# Minibinder variants against the GRAM domain of human oxidation resistance protein 1

Target, the GRAM domain of human oxidation resistance protein 1: EAFTEKFLKINCKYITSGKGTVSGVLLVTPNNIMFDPHKNDPLVQENGCEEYGIMCPMEEVMSAAMYK

Starting design, an 81-residue minibinder: SDGFSFKEKIEELAEIFKRAIKKKGYDPKEFFKTNPKSDIGAVTKSDPPPGTRRLLFILIDMKTGEEFYLVLILRKSASNN

The site combines exposed strand edges with a hydrophobic surface. The binder's second strand pairs with target residues Asn11 to Ile15, while its first and third strands run along the target segment from Met62 to Lys68. Its first helix covers target Leu8, Val28, Ile33 and Met58.

All structures and outcomes described here are computed predictions, untested by experiment. Each variant carries replacements in the binder and is compared with the baseline, the best design up to that point.

## Lys24Asn, Leu56Thr and Phe68Ile

Together, Lys24Asn, Leu56Thr and Phe68Ile rank better and become the baseline. In the first helix, Lys24 hydrogen-bonds to the backbone of target Val61; Asn24 also reaches the backbones of Met58 and Glu59. Thr56 preserves the pairing with target Ile15, while Ile68 loosens the packing against target Met66 and Lys68. The short amide plausibly suits the end of the target's helix, although no replacement is tested alone.

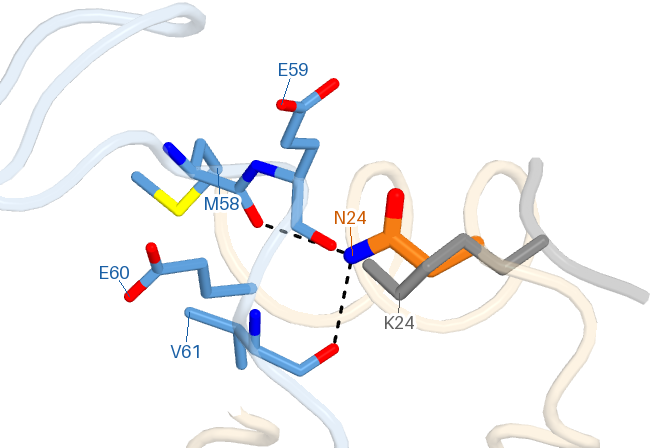
Lys24Asn beside target Met58 to Val61, with the old side chain gray, the new one orange and target residues blue. These views use one predicted model apiece and draw its polar contacts as dashes; the text goes by what most predictions agree on, which may be fewer bonds.

## Thr52Ile and Thr56Phe

The second-strand pair Thr52Ile and Thr56Phe ranks about level and is not kept. Ile52 only grazes target Met62, which threonine rests against. Phe56 makes the same contacts with target Ile15 as Thr56, so its extra bulk finds no new partner.

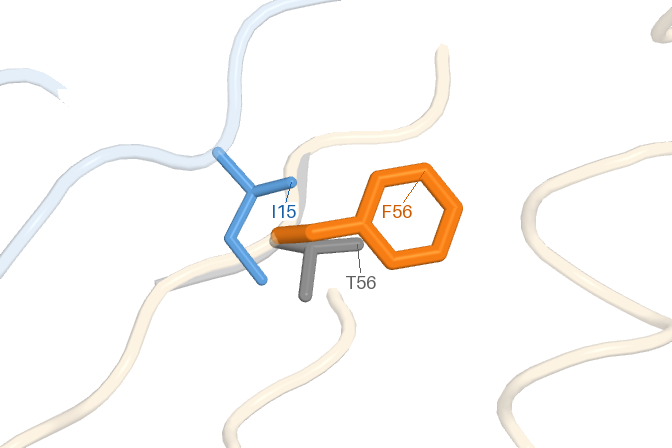
Thr56Phe next to target Ile15.

## Lys9Phe

Lys9Phe leaves the prediction essentially unchanged, and the baseline stands. From the first helix, both side chains lie against target Leu8 and Ile10. The ring trades a hydrogen bond to the backbone of the target's own Lys9 for packing against that residue, apparently an even exchange.

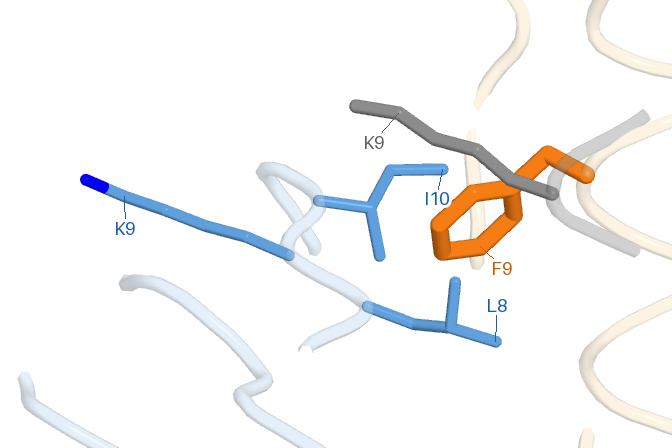
Binder replacement Lys9Phe with target Leu8, Lys9 and Ile10.

## Phe57Pro

Phe57Pro ranks about the same and is set aside. In the second strand, Phe57 nestles among target Tyr14, Leu26, Phe35 and Ile54. Proline retains only Leu26, and neighbouring binder Thr56 loses its pairing with target Ile15. Contacts gained near the binder's amino terminus may compensate, but the tolerance is not well explained.

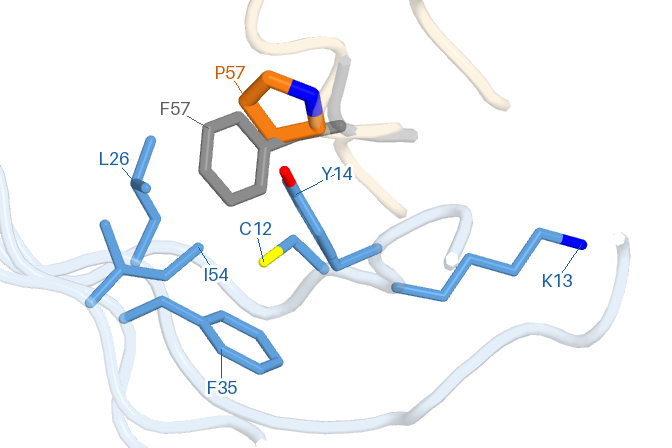
Phe57Pro among target Tyr14, Leu26, Phe35 and Ile54.

## Phe6Trp, Glu12Met and Leu74Tyr

Combining Phe6Trp, Glu12Met and Leu74Tyr brings no clear predicted change, so none is retained. In the first helix, position 6 still only brushes target Ile10, and position 12 still meets target Leu8. In the third strand, Tyr74 keeps target Cys56 and Glu60 but loses Val61. Neither larger side chain gains a partner.

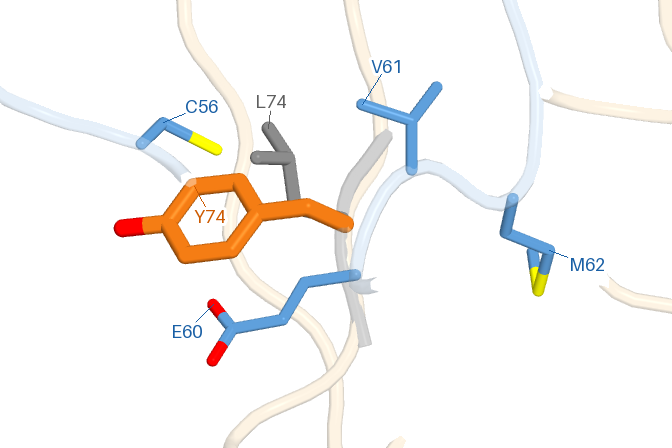
Leu74Tyr near target Cys56, Glu60, Val61 and Met62.

## Asp2Glu, Thr56Phe and Ile58Leu

With Asp2Glu, Thr56Phe and Ile58Leu, the variant roughly ties the baseline, which stays. Loop position 2 loses a marginal contact with target Lys9, and Phe56 remains paired with target Ile15. Leu58 stops touching Ile15 but keeps its backbone bond to target Lys13, so preserved strand pairing may explain the tie.

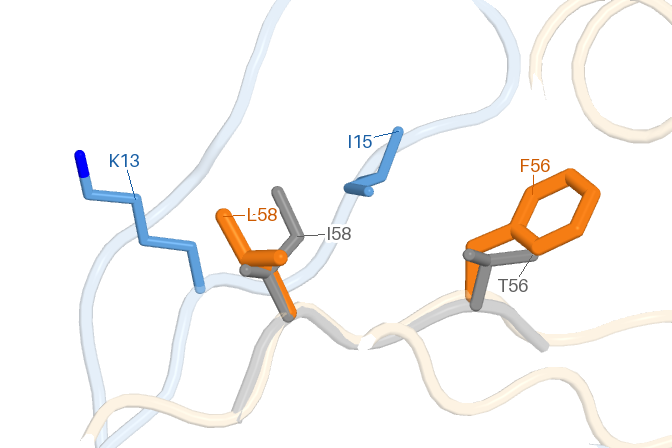
Ile58Leu and Thr56Phe opposite target Lys13 and Ile15.

## Glu67Tyr

Glu67Tyr is neutral in silico and is not adopted. This third-strand glutamate only skims target Tyr67 and Lys68, and the new ring makes no lasting target contact. The position appears peripheral.

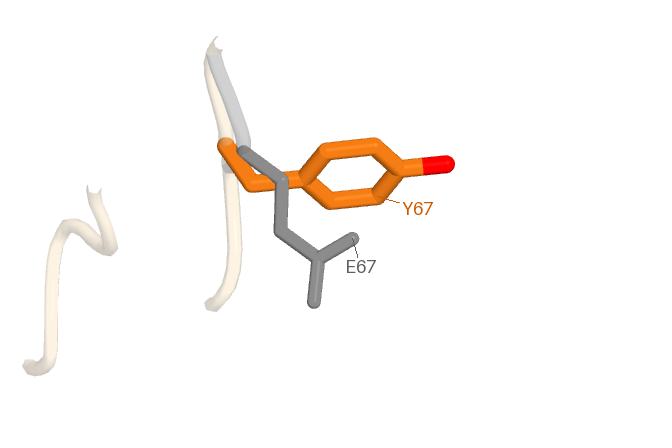
Glu67Tyr, with no target residue near enough to be drawn.

## Asn35Tyr

Asn35Tyr gives a slight predicted gain and joins the baseline. In the first strand, Asn35 already hydrogen-bonds to the backbones of target Met66 and Lys68. Tyr35 bonds to both through its own backbone and lays its ring against target Ala65 and Tyr67. Nearby, binder Thr34 and Lys37 gain contacts with target Lys68. The benefit probably comes from adding nonpolar packing to a more complete strand pairing.

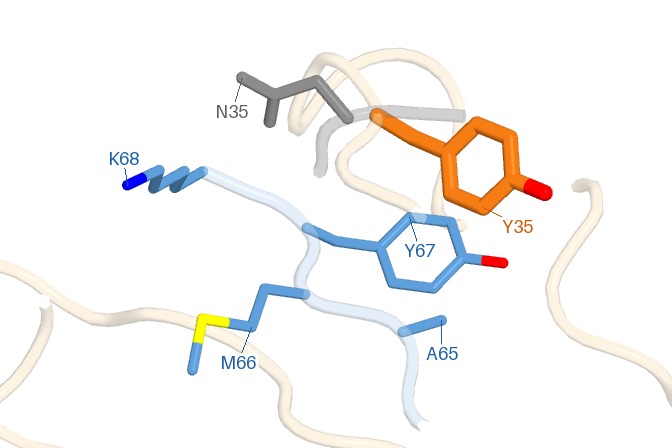
Asn35Tyr alongside target Ala65 to Lys68.

## Tyr26Lys, Thr56Phe and Ile58Asn

The ranking hardly moves with Tyr26Lys, Thr56Phe and Ile58Asn, and they are dropped. Loop residue Lys26 still leans on target Met62, presumably through its aliphatic stem, and Phe56 holds target Ile15. Asn58, like leucine earlier, gives up Ile15 while keeping the backbone bond to target Lys13.

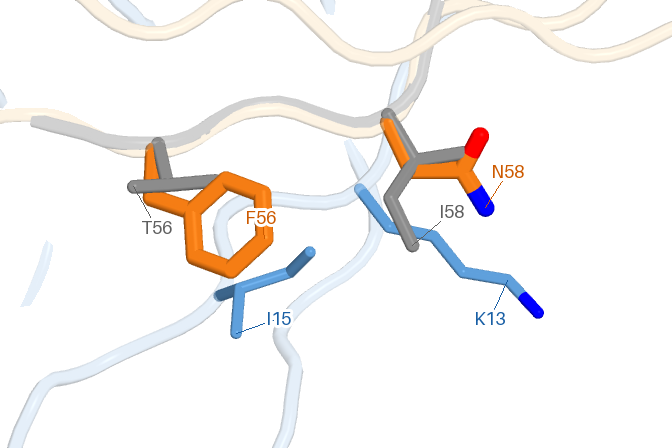
Ile58Asn and Thr56Phe with target Lys13 and Ile15.

## Phe31Ser and Thr56Phe

Phe31Ser with Thr56Phe comes out about even, leaving the baseline in place. In its loop, Ser31 loses the ring's contact with target Met62 but still touches Ser63 and bonds to the backbone of Ala64. Position 56 again keeps its contacts. The ring at position 31 seems dispensable in this combination.

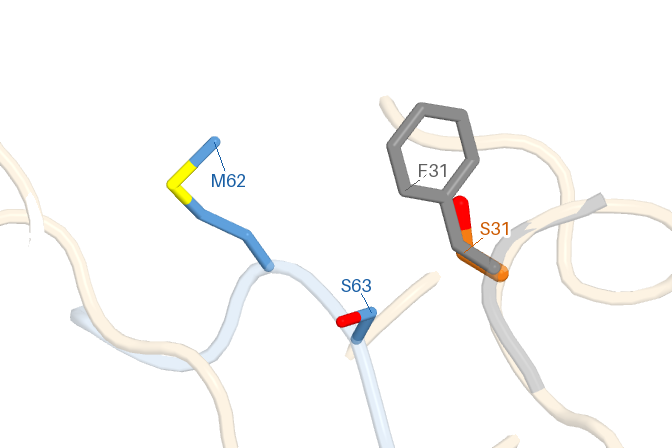
Phe31Ser beside target Met62 and Ser63.

## Phe4Leu and Thr44Leu

Phe4Leu and Thr44Leu come out slightly ahead in the prediction, and both are carried forward. Neither old residue touches the target consistently. Leu4, in the amino-terminal loop, just grazes target Leu8, while Leu44 reaches from the second helix to pack against target Ile15. Covering that hydrophobic side chain is a plausible reason, but the two effects are not separated.

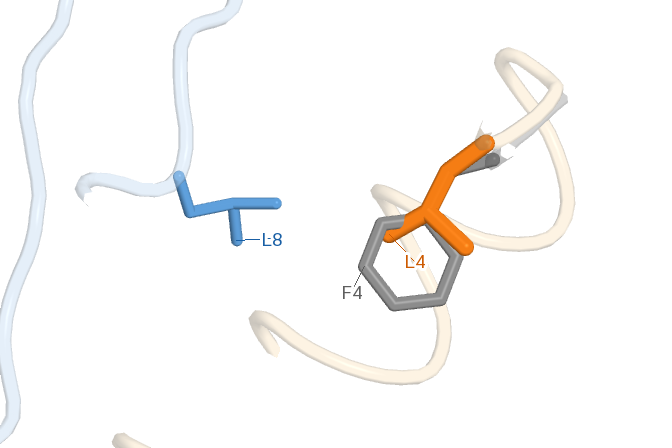
Phe4Leu near target Leu8.

## Tyr26Val and Ile60Trp

The modelled interaction gets weaker with Tyr26Val and Ile60Trp, and the variant is rejected. The shorter Val26 scarcely reaches target Met62, which also loses contact with binder Phe31 and Thr52. In the second strand, Trp60 keeps the backbone bond to target Asn11 but loses isoleucine's packing against Cys12 and Lys13. An uncovered methionine, a poorly fitting indole or both could be responsible.

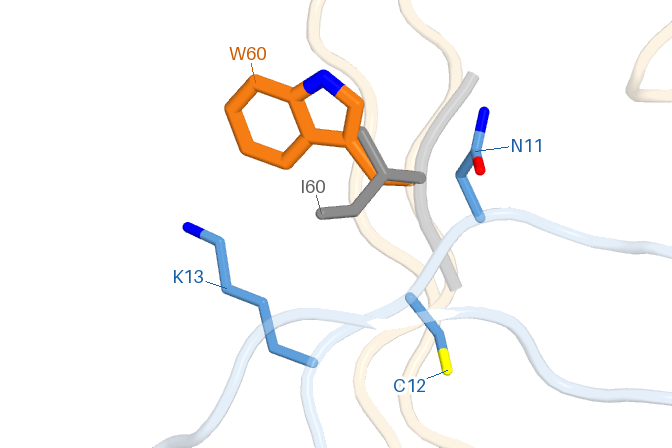
Ile60Trp opposite target Asn11, Cys12 and Lys13.

## Phe31Lys, Ile60Lys and Tyr69Glu

Phe31Lys, Ile60Lys and Tyr69Glu rank on a par with the baseline and are not kept. Each sheds packing: position 31 against target Met62, position 60 against target Cys12 and Lys13, and third-strand position 69 against target Ile15 and Tyr67. All keep their backbone bonds. Because flexible Lys60 loses the same contacts as Trp60, those losses alone seem unlikely to explain the previous result.

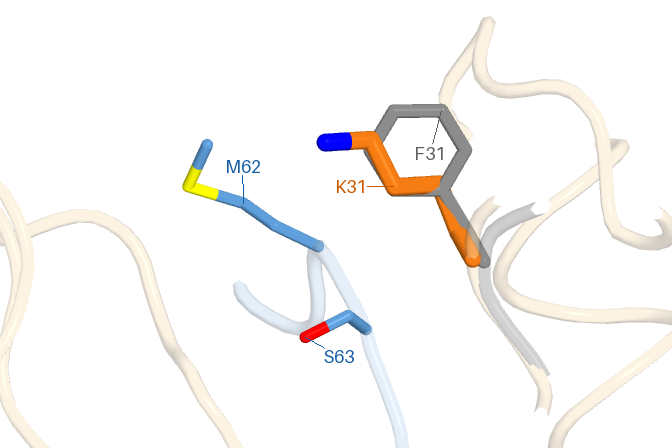
Phe31Lys next to target Met62 and Ser63.

## Ile21Leu, Asn24Gln and Phe31Lys

No real predicted gain or loss follows from Ile21Leu, Asn24Gln and Phe31Lys, so the baseline holds. In the first helix, position 21 shifts from target Ser63 to Val61 and Met62, perhaps making up for Lys31 leaving that methionine. Gln24 reproduces asparagine's hydrogen bonds, suggesting that either amide fits.

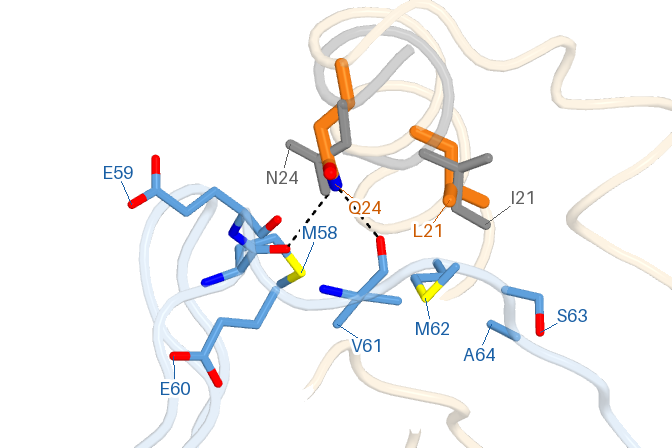
Asn24Gln and Ile21Leu along target Met58 to Ala64.

## Asn24Ile

Asn24Ile performs much like the baseline in silico and is not retained. Isoleucine cannot form the amide's hydrogen bonds and only brushes target Glu59, Val61 and Met62. New packing elsewhere, including binder Leu13 against target Ile10, may compensate. The result cautions against crediting Asn24 alone for the first variant's gain.

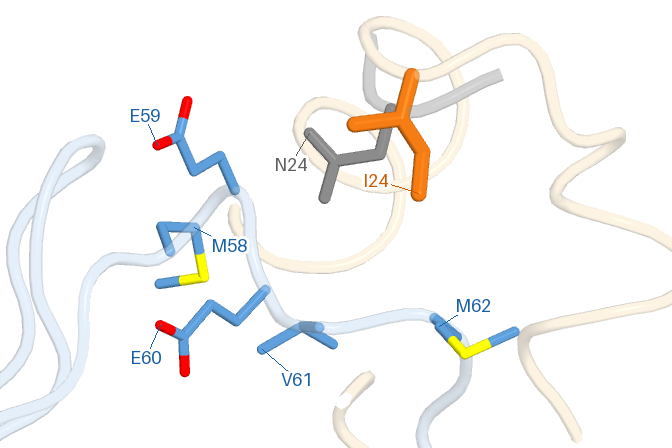
Asn24Ile beside target Met58 to Met62.

## Thr34Phe

Thr34Phe underperforms slightly in silico and is discarded. In the first strand, the ring keeps threonine's contact with target Lys68 and adds Met66. However, binder Phe31 loses its packing against target Met62 and Ser63 and its backbone bond to Ala64. The added bulk may displace the adjoining loop, costing more than it contributes.

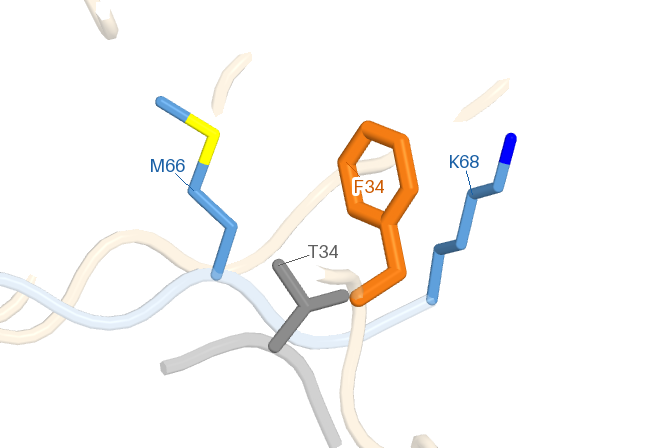
Thr34Phe with target Met66 and Lys68.

## The final design

Best-ranked sequence: SDGLSFKEKIEELAEIFKRAIKKNGYDPKEFFKTYPKSDIGAVLKSDPPPGTRRLTFILIDMKTGEEIYLVLILRKSASNN

This design carries Phe4Leu, Lys24Asn, Asn35Tyr, Thr44Leu, Leu56Thr and Phe68Ile. It ranks far better than the start, and its interface is predicted with confidence.

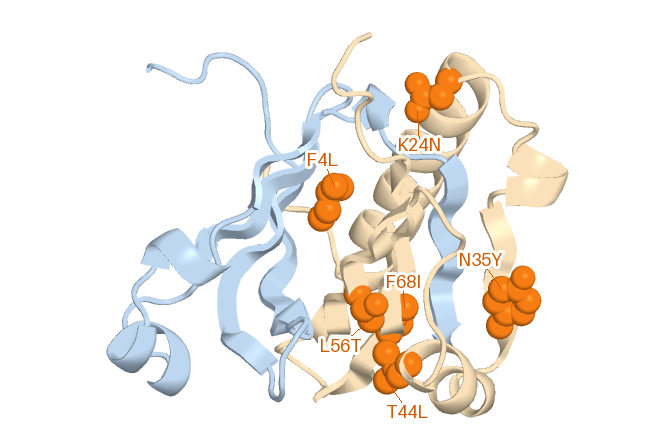
The final complex, with the target pale blue, the binder pale orange and side chains that differ from the start as orange spheres.

## What this target wants from a binder

The predictions favor backbone pairing along target Asn11 to Ile15 and Glu60 to Lys68, supplied mainly by binder positions 56, 58 and 60 on the first stretch and 31, 33, 35, 69, 71, 73 and 75 on the second. Binder Leu13, Phe17 and Leu72 provide hydrophobic packing, and Arg53 forms a salt bridge with target Glu60, although no variant probes these four.

The clearest side-chain preference is for tyrosine at binder position 35, against target Ala65 and Tyr67. Leucines at 4 and 44 are favored as a pair, and Asn24, Thr56 and Ile68 as a group, though the amide at 24 is not essential. Positions 31, 56 and 58 accept varied side chains in variants that preserve their backbone bonds.

Extra aromatic bulk at 9, 56, 67 or 74 shows no predicted benefit in the variants tried. The models disfavor valine at 26 combined with tryptophan at 60 and, more mildly, phenylalanine at 34, where the smaller threonine leaves the neighbouring backbone pairing intact.